# Tuning a minibinder against the DNA polymerase III chi subunit

The target was the chi subunit of bacterial DNA polymerase III.

Target sequence: MTRVDFYFNADDKAEVARKLAAKAYQAGQCALLYTADERLAGELDEGLWTAQPLAFIPHVRCGHPQAAATPILIGASDEGLKTHDLLINLADERPPQFSRFERLIEIVSRDPADRERARERYRFYQERGYPLHNVDLDKKNSR

Starting minibinder sequence: MKVEYDPGSGRYWFEIVDESGRRLLVKFRYDERRDRVEEIKIMEKLPGGAIALREEDEPELFRRIERLALEEVRRQR

Structure prediction before any mutation:
């Protein structure tokens, strides 16, 4: 059963996603950074290359010839993903593939419209009995 | 070219552009007692991605990078 974690009070969704992807890679897991927004996909790519050079985080876009050999994918498809360990949702809608994954991470900014859309997704998971956990980035960052 | 050292991982690293213009990030371990570079990993930057290169596919590149890494770490001793 997919575990669903809501990370809320995010100031920078891309930064949160990159840090979580790095942790997954270091643990030997595969992750999909879920987005259809090409601008955000570029930001994630550039950040993974520049922000943690010693982490050595291989990543490609969905559909790239190296996708089957690459643990971190960026895009809106899980085709070619080696193992379905982690899905990180950077879209404002529920990823249709989410139940194939061991873990789904939802990231919620401080923006009221984003919070409202996230509340709708939270309710969907809750009504269907998915395990839910909340992570307050304000409390995590202060510790 | 300057090699960097990360005390947390015990690894050295540097970025280089190869003869064909590829951006490469190199990470390695240096064994001081044996004066050898070991555990070389090379990552290539792609448009929209980055991939790990394999020594089996690029043995000459790995040999050249090994020599370069060894020269640079010796210079810093």
């Amino acid at each position: 059963m997919t575990r669903v974690d809501f990370y809320f009070n995010a100031d920078d969704k891309a930064e949160v996603a990159r840090k979580l992807a790095a942790k997954a890679y270091q643990a030997g897991q595969c992750a999909l950074l879920y987005t259809a927004d090409e601008r955000l996909a570029g930001e994630l790519d550039e950040g993974l290359w520049t922000a943690q050079p010693l982490a050595f985080i291989p990543h490609v876009r969905c559909g790239h010839p190296q996708a089957a050999a690459t643990p971190i994918l960026i895009g809106a498809s899980d085709e070619g993903l080696k193992t379905h360990d982690l899905l990180i949702n950077l879209a404002d809608e529920r990823p249709p593939q989410f139940s194939r994954f061991e873990r789904l991470i939802e990231i919620v900014s401080r923006d009221p419209a984003d919070r409202e859309r996230a509340r709708e997704r939270y309710r969907f998971y809750q009504e269907r009995g998915y395990p839910l956990h909340n992570v307050d980035l304000d409390k995590k960052n202060s510790r | 070219m300057k090699v960097e050292y990360d005390p947390g991982s015990g690894r050295y690293w540097f970025e280089i552009v190869d003869e064909s213009g590829r951006r490469l990030l190199v990470k390695f371990r240096y064994d001081e007692r044996r004066d050898r570079v070991e555990e070389i990993k090379i990552m290539e930057k792609l448009p929209g991605g980055a991939i790990a290169l394999r020594e089996e596919d690029e043995p000459e590149l790995f040999r050249r990078i090994e020599r370069l890494a060894l020269e640079e770490v010796r210079r810093q001793r």

Every structure and every effect on binding described here came from computation, not from laboratory measurement.

## 1. K45L

The mutation K45L sharply decreased predicted affinity. In the starting design, K45 on binder strand 5 formed a salt bridge with target D45 and lay against target W49. With leucine there, the binder could not be placed reliably on the target, so no new contacts could be read. Loss of the charge pair was a plausible cause, and the starting design remained the current lead.

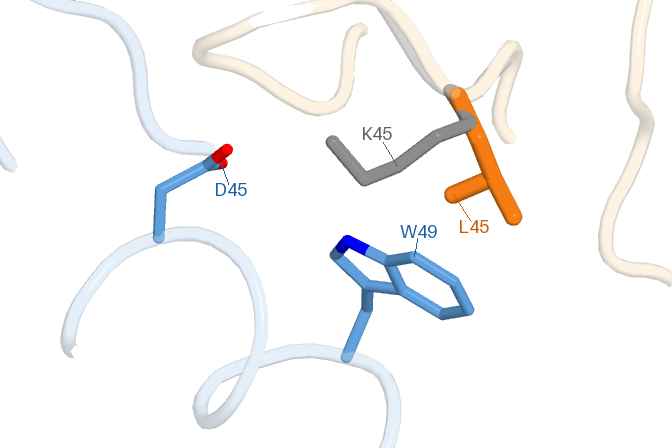
K45L beside target D45 and W49, with the old side chain in gray, the new one in orange and target residues in blue. These views use one predicted model apiece and draw its polar contacts as dashes; only those that persist from model to model count as bonds in the text.

## 2. K27F and I51T

The variant combining K27F and I51T ranked worse and was dropped. On binder strand 3, phenylalanine preserved the contact with target F56 but could not replace lysine's hydrogen bond to the backbone of target L54. On strand 6, threonine stayed against target Q66 and added a hydrogen bond to it.

Elsewhere, binder G48 gained a backbone hydrogen bond with target R61, while binder W13 lost contact with target P53. The losses may have outweighed the gains, but neither mutation was tested alone.

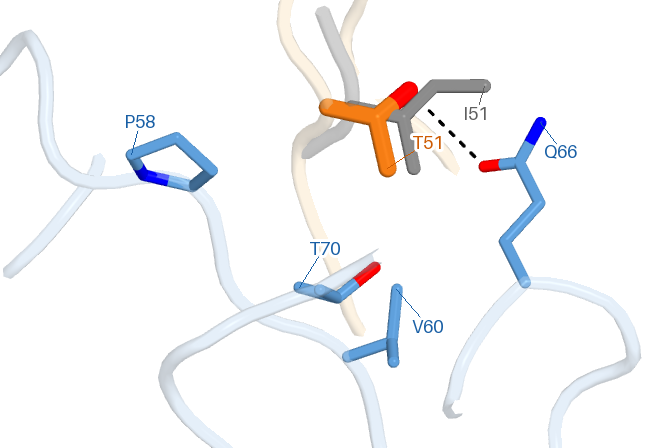
I51T with target P58, V60, Q66 and T70.

## 3. A50G

A50G was expected to reduce affinity. Binder A50, on strand 6, shared a backbone hydrogen bond with target H59 and touched target W49. Glycine kept the bond but lost the W49 contact, and binder R23 and M43 parted from target W49 and I57, respectively. Alanine's methyl group probably helped to seat this strand, and it was retained.

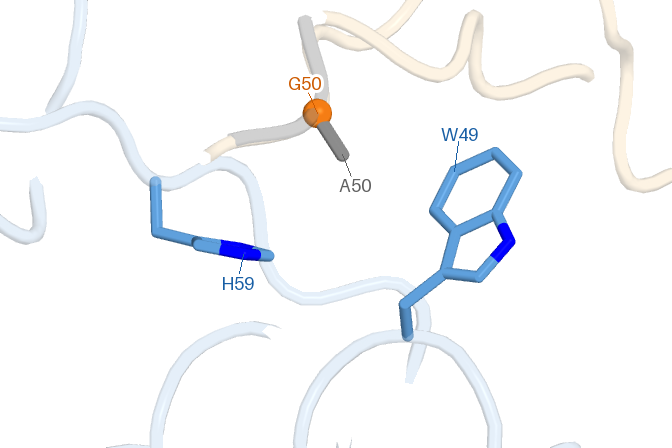
A50G with target W49 and H59.

## 4. M43L

Predicted affinity increased with M43L. Both side chains reached from binder strand 5 to the same hydrophobic patch, formed by target W49, F56, I57 and P58, so the contacts alone did not explain the gain. Branched, less flexible leucine may have fitted more snugly or given up less freedom on burial. This variant became the current lead.

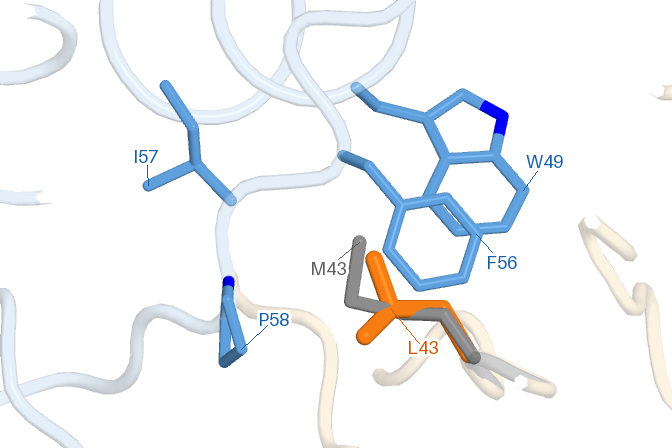
M43L with target W49, F56, I57 and P58.

## 5. R11W and K45R

Together, R11W and K45R were expected to enhance affinity. Binder R11, on strand 2, had made no lasting contact with the target, whereas tryptophan rested against target L54. At binder position 45, arginine kept lysine's interactions with target D45 and W49 and added a salt bridge to target E46, as its broad, charged tip allows. Binder R23 lost its contact with target W49.

The added hydrophobic contact, the added charge pair or both could have produced the gain. Both mutations joined M43L in the current lead.

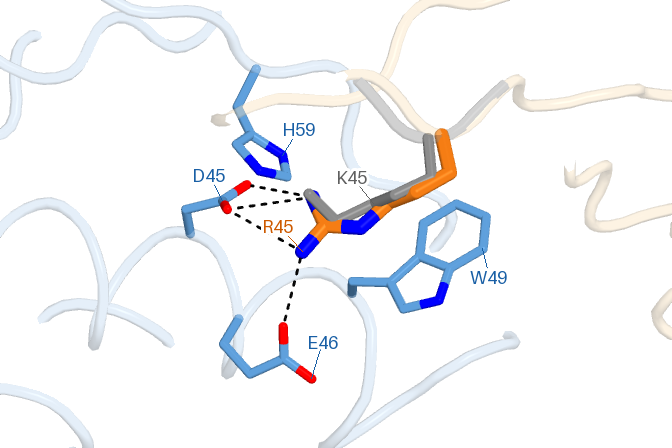
K45R with target D45, E46, W49 and H59.

## 6. G48N

G48N left predicted affinity essentially unchanged. The glycine, in a binder loop, only grazed target D45, H59, V60 and R61. Asparagine settled against target R61, but this contact apparently brought little net benefit, and the mutation was not carried forward.

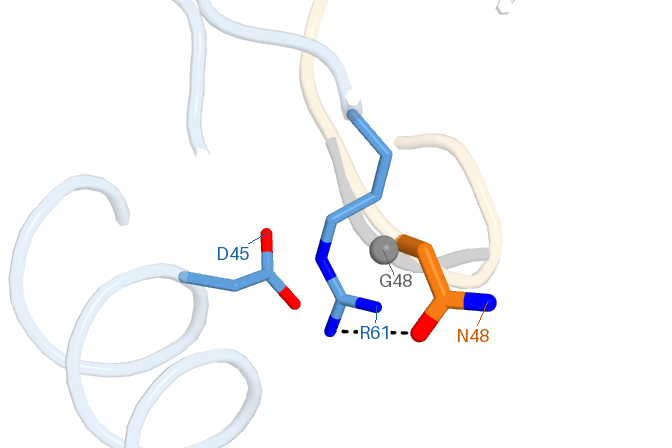
G48N with target D45 and R61.

## 7. A50L

The A50L variant was expected to be a much weaker binder and was rejected. Leucine kept the contact with target W49 and the backbone bond with target H59, and also pressed against H59. Binder R23 returned to target W49, but binder L43 lost target W49 and I57, and binder W11 lost target L54.

The larger side chain may have wedged the surfaces apart. Taken with A50G, this suggested a space suited to about one methyl group.

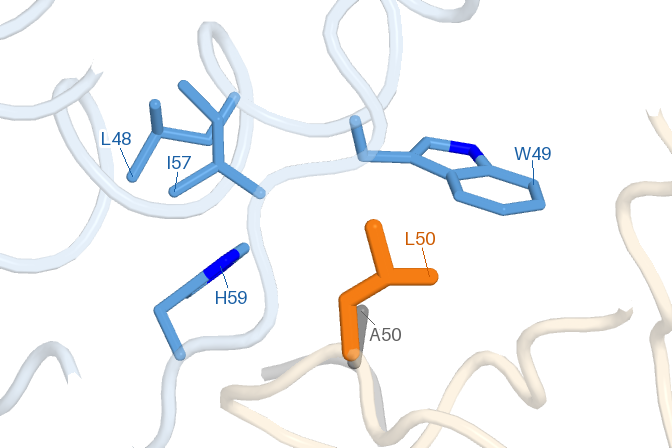
A50L with target L48, W49, I57 and H59.

## 8. L43E

With L43E, predicted affinity decreased steeply. Glutamate still reached target W49 and F56, but not target I57 and P58. Besides covering less of the patch, it probably paid a penalty for shedding water from its charged group among nonpolar neighbours. The current lead kept leucine.

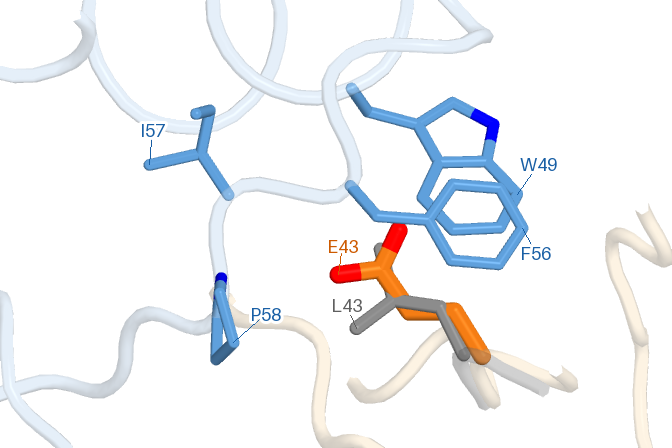
L43E with target W49, F56, I57 and P58.

## 9. L43M

L43M, which restored the starting residue, ranked worse than the current lead. Methionine again touched the same target residues as leucine, leaving any difference in fit unresolved. The result agreed with variant 4 and showed that the preference for leucine persisted with binder W11 and R45 present, so L43 stayed.

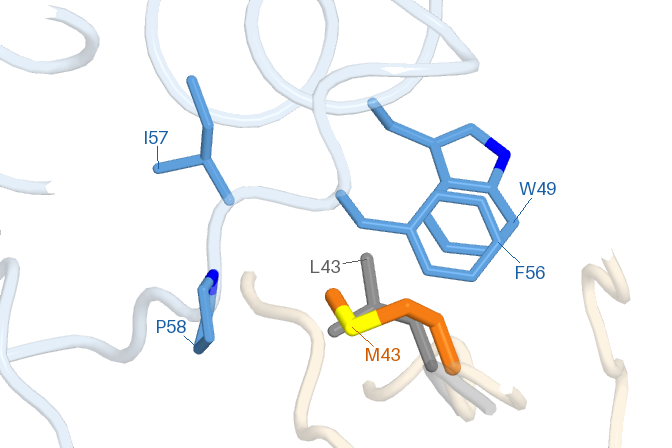
L43M with target W49, F56, I57 and P58.

## 10. R45I

R45I was expected to reduce affinity greatly. Isoleucine still touched target W49 but could not form salt bridges with target D45 and E46. Binder L25 and L43 also lost target W49, and L43 lost target I57.

New contacts from binder R23, K27 and G48 to target W49, L54 and R61, respectively, did not compensate. Like K45L, this result implied that the acidic stretch of target helix called for a positive partner. Arginine was kept.

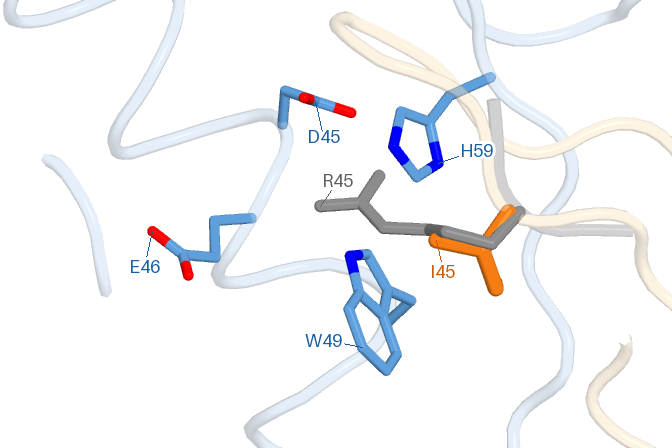
R45I with target D45, E46, W49 and H59.

## 11. E15D

The E15D variant ranked about level with the current lead and did not replace it. Binder E15, on strand 2, only brushed target W49, and the shorter aspartate made no persistent target contact. Binder K27 picked up a contact with target L54. Position 15 seemed too peripheral for this conservative mutation to matter.

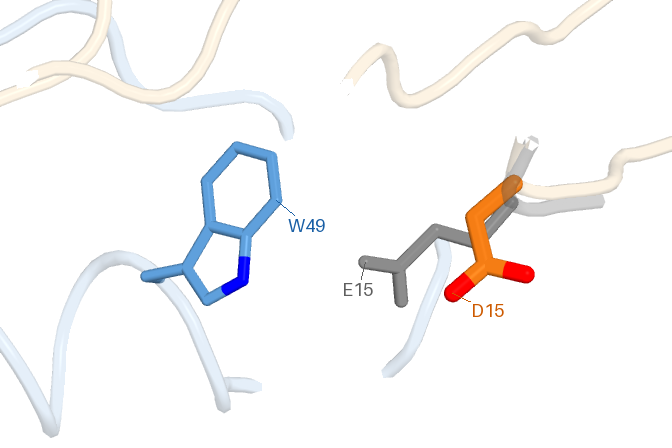
E15D with target W49.

## 12. L43Q and I51D

Pairing L43Q with I51D decreased predicted affinity, and neither was adopted. Glutamine stayed against target W49 and F56 but exchanged leucine's packing against target I57 and P58 for a hydrogen bond to the I57 backbone. Aspartate likewise traded isoleucine's packing against target Q66 for a hydrogen bond. Binder K27 gained contact with target L54, and binder G48 formed a backbone bond with target R61.

New hydrogen bonds often just replace bonds to water, so they may not have repaid the lost nonpolar contact. The shares of the two mutations could not be separated.

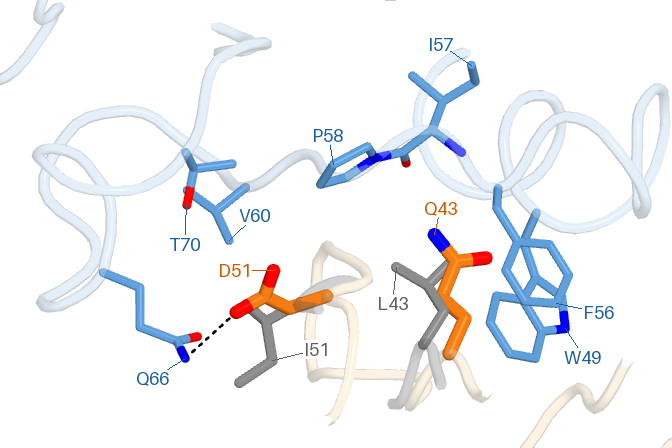
L43Q and I51D with target W49, F56, I57, P58, V60, Q66 and T70.

## 13. L46F

L46F gave what was expected to be a weaker binder, so it was set aside. Leucine, on binder strand 5, had scarcely reached target V60 and H64. Phenylalanine lay against both, and the backbone of binder G48 gained a hydrogen bond to target D45. However, binder W11 lost target L54 and binder L43 lost target I57, suggesting that making room for the ring disturbed the fit elsewhere.

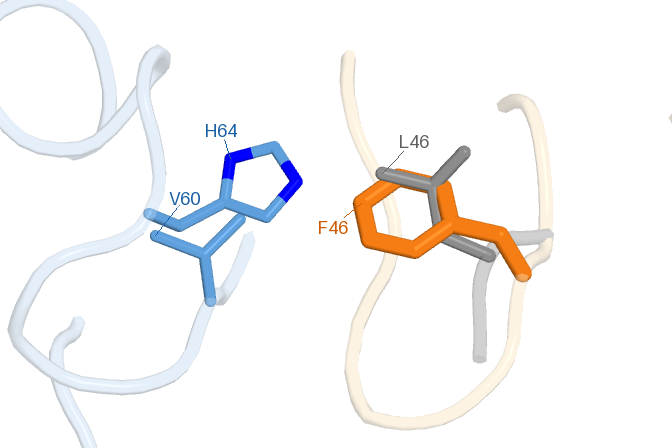
L46F with target V60 and H64.

## 14. L25R

The L25R variant ranked better. Leucine, on binder strand 3, had rested against target W49, P53 and F56. Arginine preserved those contacts and added hydrogen bonds to the backbone of target W49 and P53. Binder K27 gained contact with target L54, while binder L43 lost target I57.

Arginine has a hydrocarbon stem and a tip that can donate hydrogen bonds to backbone carbonyls. It probably helped by adding polar bonds without sacrificing its own packing. L25R was carried into the current lead.

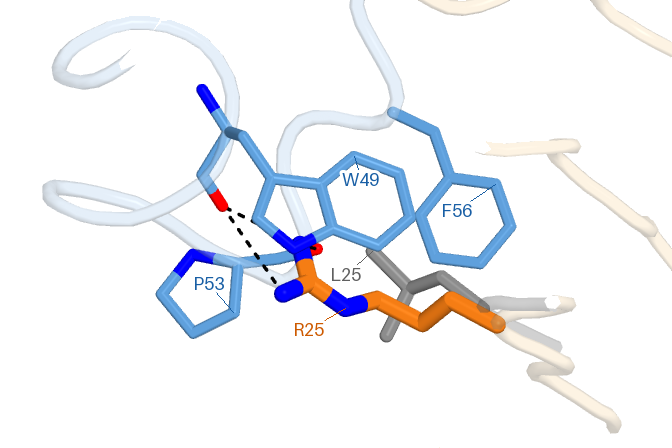
L25R with target W49, P53 and F56.

## 15. D6L

Predicted affinity decreased with D6L. Aspartate and leucine both touched target L54 from binder strand 1, so the more hydrophobic side chain found no new partner. Binder L43 regained target I57, but binder R25 lost its hydrogen bond to the backbone of target P53. That indirect loss may have accounted for the decline, and the current lead kept D6.

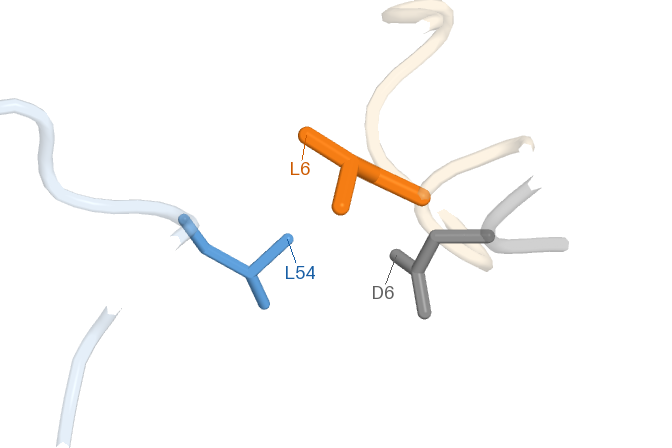
D6L with target L54.

## 16. W13Y and K27E

The variant carrying W13Y and K27E ranked far worse and was discarded. On binder strand 2, W13 had covered target P53 and L54, whereas tyrosine reached only P53. Glutamate at binder position 27 kept target F56 but lost both the packing and the backbone hydrogen bond with target L54.

Binder W11 also lost target L54, and binder R25 lost its hold on target P53, although binder A52 gained contact with target F56. A loosened grip on this target loop was the likely cause, but it could not be assigned to either mutation alone.

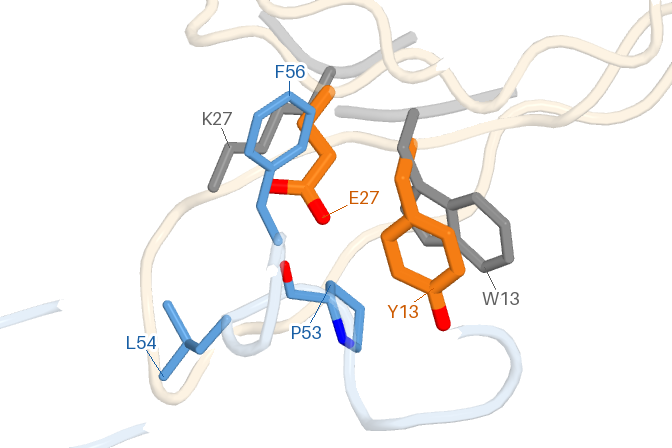
K27E and W13Y with target P53, L54 and F56.

## The final design

The best design was variant 14, which carried R11W, L25R, M43L and K45R. It ranked far better than the starting design, and its interface was predicted with confidence.

Final sequence: MKVEYDPGSGWYWFEIVDESGRRLRVKFRYDERRDRVEEIKILERLPGGAIALREEDEPELFRRIERLALEEVRRQR

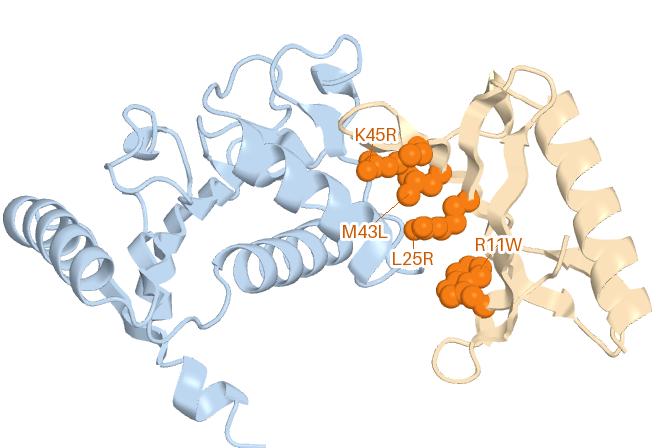
The whole final complex, with the target in pale blue, the binder in pale orange and side chains that differ from the start as orange spheres.

## What this target wants from a binder

The predictions favored a positive side chain at binder position 45, facing target D45 and E46, and leucine at position 43, against the hydrophobic patch around target W49 and F56. At binder position 50, beside target W49 and H59, they preferred alanine to both a smaller and a larger residue.

Along the target loop holding P53, L54 and F56, they favored arginine at binder position 25, which combined packing with hydrogen bonds to the target backbone. Binder K27 played a similar role, and binder W11 and W13 covered the loop's nonpolar side chains, although these three positions were varied only in double mutants.

The predictions argued against aliphatic replacements at binder position 45, a negative charge at 43, added bulk at 46 or 50, and leucine at 6. New contacts tended to be favored when they added to the existing interface, and disfavored when they came at the cost of its packing or salt bridges.